# A minibinder against a flatworm Brix domain-containing protein

Target, a Brix domain-containing protein from Platyhelminthes: MKRQALRLHRHLDWDGAGGEDADPDLEQSSQDDEYRWAGVEDPKLVLTTSRDPSSKLKQFAKELRFLFPNCQRVNRGNYQTADLVKACKANAVTDLLLVSETRGVPDGLIVSHLPFGPTAFFSLHNVLMRHDMPGVGHQPQELPQLVMHGFGSKLAQRLASILKHLFPVPKPDSRRVCSFTIVQHDYVSFRQYSYKTVSGQPELTEHGPRMELQLYRIVQGPLDEVDTAETEFVARPYMNTAKKRRLMAAAEEAAA

Starting binder, 64 residues in three helices: MDADLLMDVAWIKYRQAKAAGDDDLVSTLVKEMRALLAKHYPEYSDFEDEEEFREFIEELFSGR

The predicted pose of the binder on its target:
Amino acid sequence: MKRQALRLHRHLDWDGAGGEDADPDLEQSSQDDEYRWAGVEDPKLVLTTSRDPSSKLKQFAKELRFLFPNCQRVNRGNYQTADLVKACKANAVTDLLLVSETRGVPDGLIVSHLPFGPTAFFSLHNVLMRHDMPGVGHQPQELPQLVMHGFGSKLAQRLASILKHLFPVPKPDSRRVCSFTIVQHDYVSFRQYSYKTVSGQPELTEHGPRMELQLYRIVQGPLDEVDTAETEFVARPYMNTAKKRRLMAAAEEAAA
Amino acid sequence: MDADLLMDVAWIKYRQAKAAGDDDLVSTLVKEMRALLAKHYPEYSDFEDEEEFREFIEELFSGR
């Protein structure tokens, strides 16, 4: 009775806003965490920016680079996207990340899995850089434990897979935590913490940055083929035509 | 701080430590999860021994 009552209570507390979205194939999800990382090559990332980045976008890219354990930041300069993708493929880069901005506000992220895709397009919201957060301490350097909450739908599972592949498998004693929490079907809240025990009690300390990612497009190809690649997903109902055009144009300009 | 997030982190670490055969880390994480439960859910924390607690936590997180 006590165990069943706690199980019901915990389910309500954990999933309170959206109800139970747990993956119906929980054995498969558990196997994905254990077997995928045992048999899969560690991620190797390249991060770059849109052209002519502001000082704020440069600072954001520097902070974002340190979130990913095996990430090299590359100045965009005059590189053509096709040449950058080709160079990444030749160097066994698993994912190319591209950040973009509107008037000094970071508002776009492209994650392109290589060599064959997918490429996911996010708008960024509520970005709060560690530079602007008081008391965040040093950036944790350990490989992070990933906590993904609310990723029950098929689209959410696809999104979780895209995000998980950006991180290598941590050791069990890692104190670094990265949390991705679904707020809506395509809207993800990101936070970073350290986990430590103080006087016998586990506690989390937030290190930033904070950001919300809103998925708006997935194509089945790498970034240099997005014009011809098959569209897997496009967000339509909650984006006015002018804003969608600006996001698509900004992504095309950043990718050009 | 969300107590459920802390429990999820401790559970993920426990599962990985158990798979790796790191018995010392497993024991530490059991103590940490018991401390979290005692602090945040005291009405559900009355266990006779560590084995009863481990059975409970394995059932609570079954399939995760």

## The site

In the starting model, binder helices 1 and 2 lay across target strands bearing Q145, V147, V177, Y193, Y195, T197 and Q201 to L204, and reached the target loop at P172 to S174. Binder helix 3 and the loop before it met the target's N-terminal segment, including R3, L6 and R7.

All structures and binding effects here were computed, and it would take experiments to confirm them. Each mutant was made from the incumbent, the best design up to that point, and compared with it.

## Helix 1 and the loop after helix 2

The first mutant combined A17L and Y41T. Binder A17 had only grazed target P172, while binder Y41, in the loop, had rested against target L6 and H9. In the presence of both mutations, predicted binding appeared diminished. The mutant could not be placed reliably on the target. Leucine may have crowded the target loop, or threonine may have been too small to replace the aromatic ring, but the two effects could not be separated.

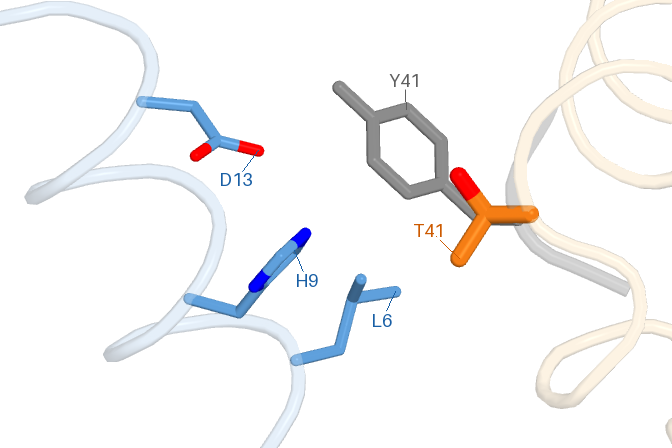
Y41T laid onto the incumbent's pose, with the old side chain gray, the new one orange, and target L6, H9 and D13 blue. Dashes in these pictures mark polar contacts in a single prediction; a bond that most other predictions lack is treated as absent in the text.

V9M lengthened a helix 1 side chain that had sat against target V177 and Y195. The prediction was that it weakened binding. No dependable pose emerged. Methionine kept the position hydrophobic, so the likely difficulty was fitting a longer chain into a space suited to compact valine.

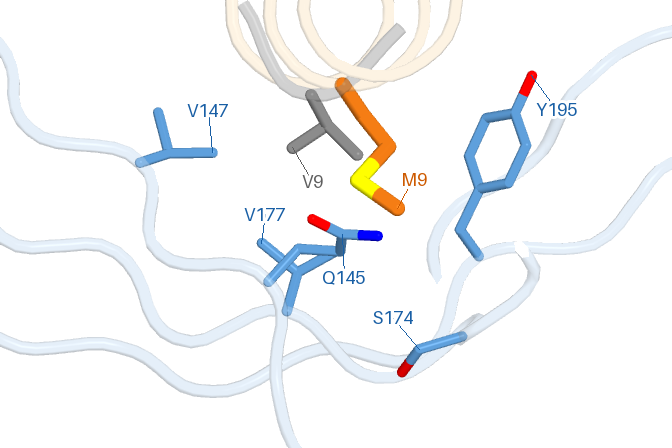
V9M, with target V147, V177 and Y195 among its neighbors.

K13D replaced a helix 1 lysine that had lain along target Q145 and Y195 and hydrogen-bonded to the backbone of target P172 and S174. In comparison to the incumbent, this mutant showed a loss of predicted affinity. Its placement was uncertain. Aspartate is short and cannot donate hydrogen bonds to backbone carbonyls, so it probably reproduced neither lysine's packing nor its hold on the loop.

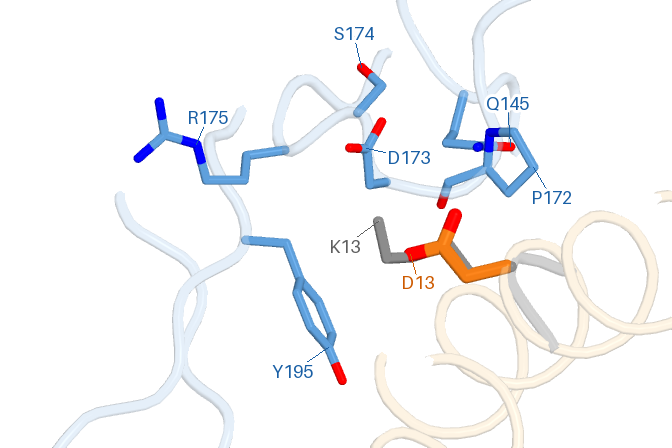
K13D laid onto the incumbent's pose, beside target Q145, Y195 and P172 to R175.

Q16I put a hydrophobic side chain where the binder's glutamine had hydrogen-bonded to target Q145 and touched target P172. Following this mutation, computed binding was reduced. The model gave no trustworthy contacts. Isoleucine has no polar tip and branches at the β-carbon, close to the helix backbone, and either feature may have been unwelcome here.

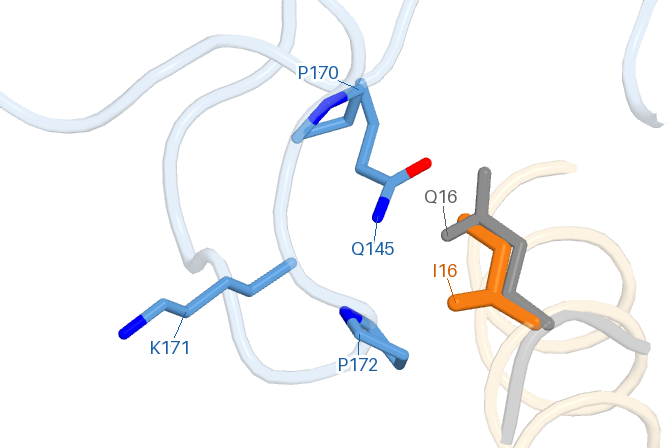
Q16I laid onto the incumbent's pose, beside target Q145 and P170 to P172.

L5M and R15K came together on helix 1. Binder L5 had nestled against target V147, Y193 and L204, whereas binder R15 had no lasting contact. With these mutations present, modelled binding appeared diminished. The complex did not settle into a clear arrangement. A poorer fit of methionine on the hydrophobic patch was plausible, although R15K could have contributed.

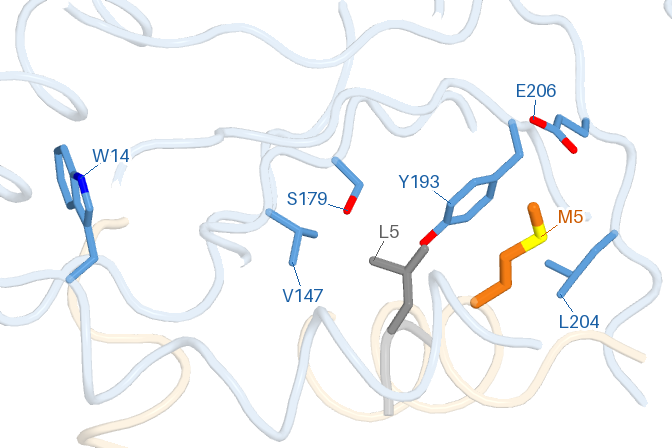
L5M, with nearby target residues including V147, Y193 and L204.

## Helix 2 against the target strands

E32Q, still on the starting design, removed the charge from a binder glutamate that had hydrogen-bonded to target Y195 and T197 and leaned on target P202. The mutation was predicted to weaken binding. No reliable pose was found. A neutral amide is generally a weaker hydrogen-bond acceptor than a carboxylate, which may have mattered opposite these target hydroxyls.

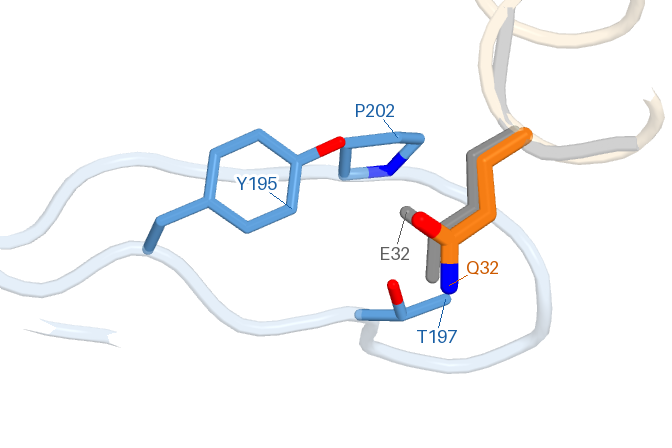
E32Q laid onto the incumbent's pose, beside target Y195, T197 and P202.

E32D shortened the same side chain facing target Y195, T197 and P202, and kept its charge. Compared with the incumbent, the binder carrying E32D showed a gain in predicted affinity, and it became the new incumbent.

Aspartate kept the same hydrogen-bond and packing partners while the pose shifted. Binder D4 now touched target H11, and binder Y41 and L60 reached target L8. Binder Y41 and Y44 left target L6, and binder D8 lost its salt bridge to target R10. Together with E32Q, this suggested that the site preferred a carboxylate, and that a shorter one let the rest of the binder sit more favorably.

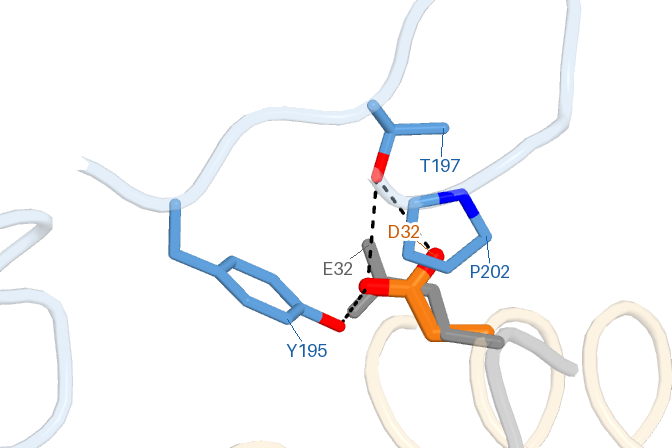
E32D, with target Y195, T197 and P202.

## Helix 1 from position 4 to position 16

D4E lengthened the binder aspartate that now lay against target H11. Following this mutation, predicted binding was essentially unaltered, and the incumbent stayed. The pose moved, leaving the glutamate just brushing target L12. Binder Y44 picked up target M1, while binder R64 lost a hydrogen bond to the backbone of target L12. These contacts with the N-terminal segment seemed to be exchangeable at little cost.

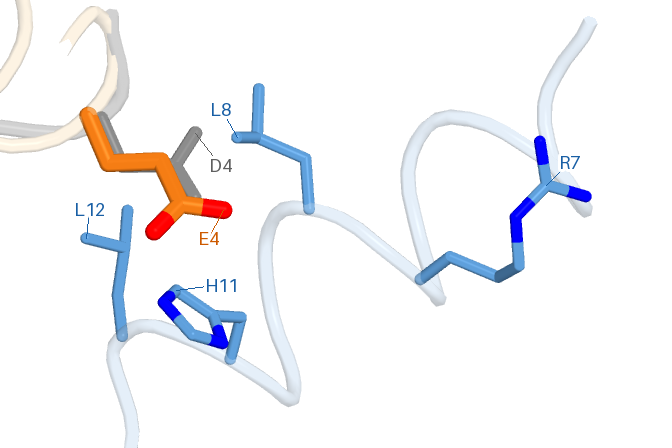
D4E, with target R7, L8, H11 and L12.

D4E was then paired with Q16H. In the incumbent, D4 had touched target H11, and Q16 had hydrogen-bonded to target Q145 while resting on target P172. In the presence of the pair, computed binding appeared about the same, and neither mutation was kept. Binder E4 lay against target L12, and H16 stayed on target P172 without bonding to Q145. As D4E alone had been neutral, histidine seemed an adequate substitute for glutamine, and that hydrogen bond looked dispensable.

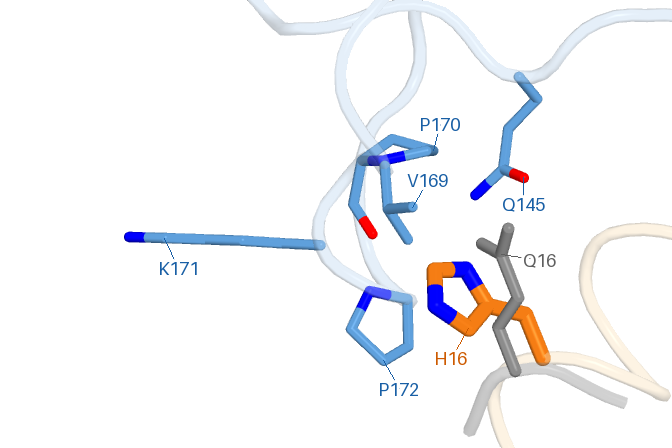
Q16H, with target Q145 and V169 to P172.

Q16V and E43R changed the same binder glutamine, beside target Q145 and P172, and a binder loop glutamate that had touched target M1 and Q4. The prediction was that together they greatly weakened binding. The mutant had no convincing pose. Valine is β-branched and nonpolar like the earlier isoleucine, while arginine brought positive charge toward an already basic target segment. Either could have been responsible.

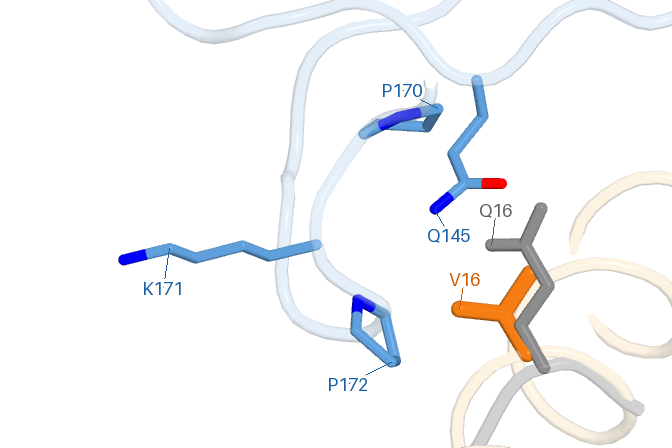
Q16V laid onto the incumbent's pose, beside target Q145 and P170 to P172.

A10E replaced a helix 1 alanine that had made only glancing contact with target Y195. Relative to the incumbent, the mutant showed a large loss of predicted affinity. Its contacts could not be assigned with confidence. Glutamate probably forced bulk and charge into a tight space, beside the tyrosine already engaged by binder D32. A residue that contributes little contact may still need to be small.

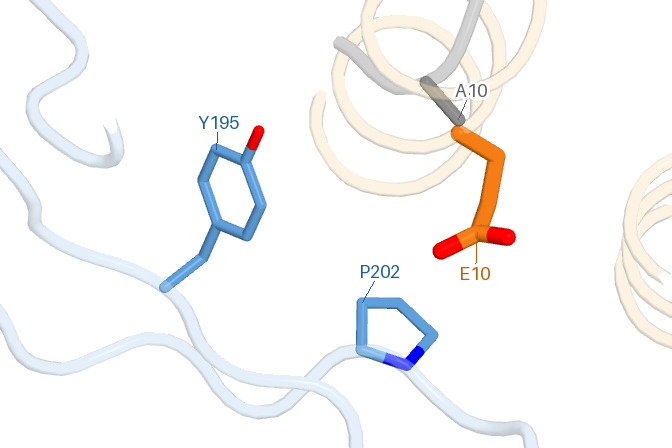
A10E, with target Y195 and P202.

## Helices 2 and 3 and the target's N-terminal segment

L29M and E59D were made together. Binder L29, on helix 2, had skimmed target Y195, and binder E59, on helix 3, had no persistent contact in the incumbent. Following these mutations, predicted binding was greatly enhanced, and both were carried forward alongside E32D.

M29 made no regular contact, but D59 formed a salt bridge and a backbone hydrogen bond with target R7. The pose shifted again, bringing binder F56 onto target R3 and L6 and returning binder Y41 to target L6. The contacts with target H11 and L8 gained under E32D were lost. Pairing an acid with this arginine-rich segment offered a reasonable explanation, but neither mutation was tested alone, and M29 might have influenced how the helices sat.

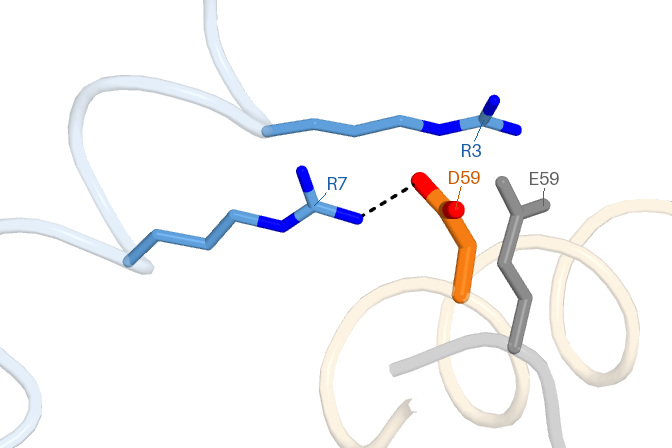
E59D, with target R3 and R7.

## The C-terminal part of helix 1

Q16K placed a positive charge where binder Q16 had hydrogen-bonded to target Q145 and touched target P172. In its presence, modelled binding appeared enhanced, and this mutant became the incumbent. Lysine kept both contacts. Elsewhere, binder M1 met target L204, and binder D59 lost its backbone hydrogen bond to target R7. These changes did not clearly explain the gain. Attraction to nearby acidic residues such as target D15 was possible, although K16 showed no salt bridge.

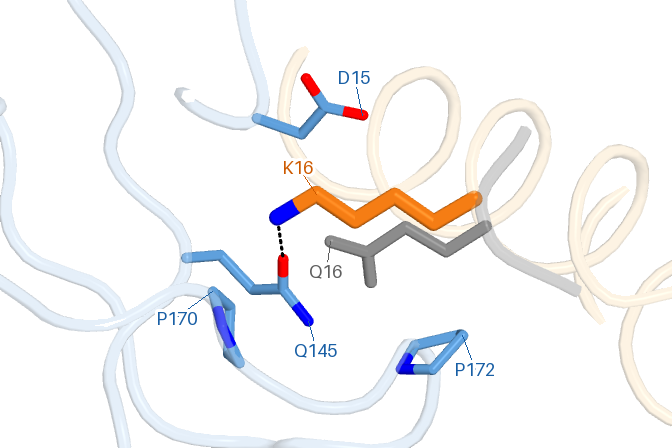
Q16K, with target D15, Q145, P170 and P172.

K16H exchanged that lysine, in contact with target Q145 and P172, for a shorter and mostly neutral side chain. It was predicted to weaken binding, so K16 stayed. Histidine still hydrogen-bonded to target Q145 and lay against P172, which pointed to charge or reach as lysine's likely advantage. This agreed with histidine's earlier resemblance to glutamine.

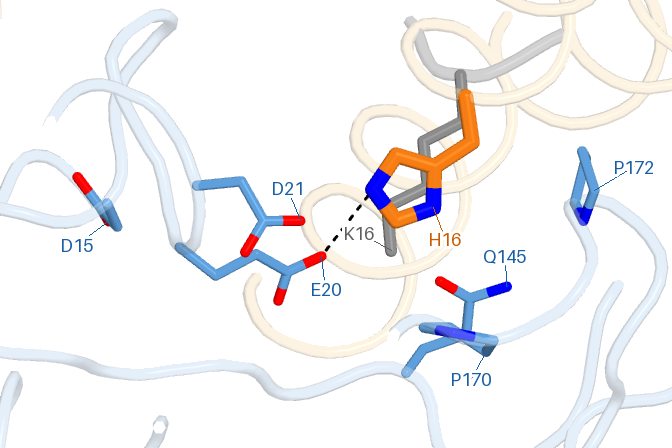
K16H, with target Q145, P172 and the acidic D15, E20 and D21.

R15K and A19K altered two helix 1 residues, neither of which had steadily touched the target. In comparison to the incumbent, the mutant showed a loss of computed affinity and was not kept. Neither lysine gained a lasting contact, so the contacts left the result unexplained. R15K had now appeared in two unfavorable mutants, but never alone.

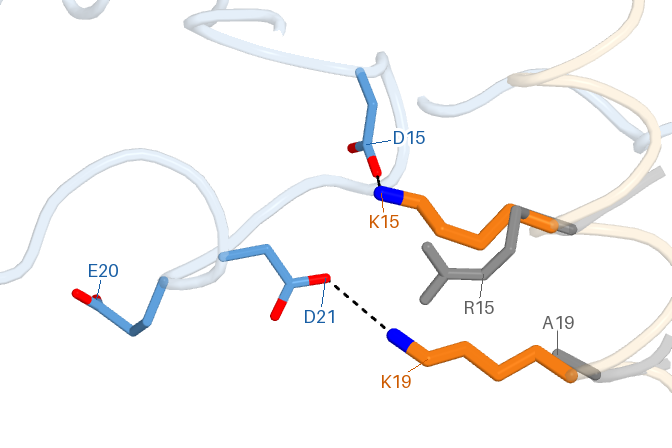
R15K and A19K, with target D15, E20 and D21.

## The whole interface

The best design carried Q16K, L29M, E32D and E59D. It was predicted to bind far better than the starting binder, and its interface was modelled with confidence.

Final binder: MDADLLMDVAWIKYRKAKAAGDDDLVSTMVKDMRALLAKHYPEYSDFEDEEEFREFIEDLFSGR

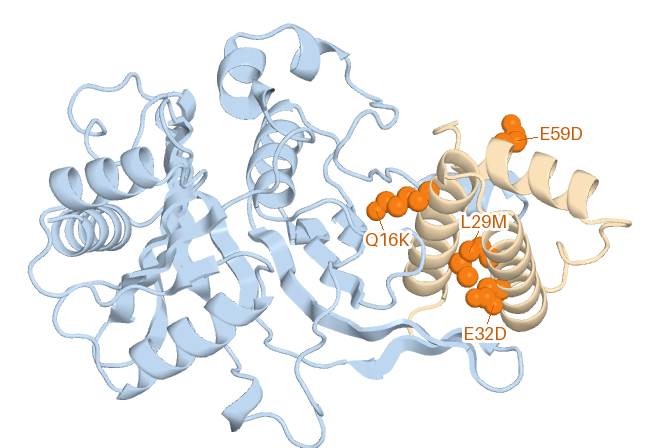
The final complex, with the target pale blue, the binder pale orange, and the side chains changed by Q16K, L29M, E32D and E59D as orange spheres.

The predictions favored a hydrophobic helix 1 face, made of binder L5, L6, V9 and I12, over target V147, V177, Y193, Y195 and L204. Around it they favored lysine at binder position 13, reaching the backbone of target P172 to S174, and lysine at 16, beside target Q145 and P172. At binder position 32 they preferred a short carboxylate for the hydroxyls of target Y195 and T197. Binder L25 and L36 covered target P172 and P202, and binder Y44, F56, L60 and F61 lay against the N-terminal segment, though none of these was varied. Binder M29 and D59 were favored as a pair, but neither was among the final model's steady contacts.

On the binder, the predictions argued against methionine at 9, a bulky acid at 10, aspartate at 13, a β-branched hydrophobic residue at 16 and a neutral amide at 32. Overall, they favored keeping the close fit over the target strands and tuning the length and charge of the polar side chains around it.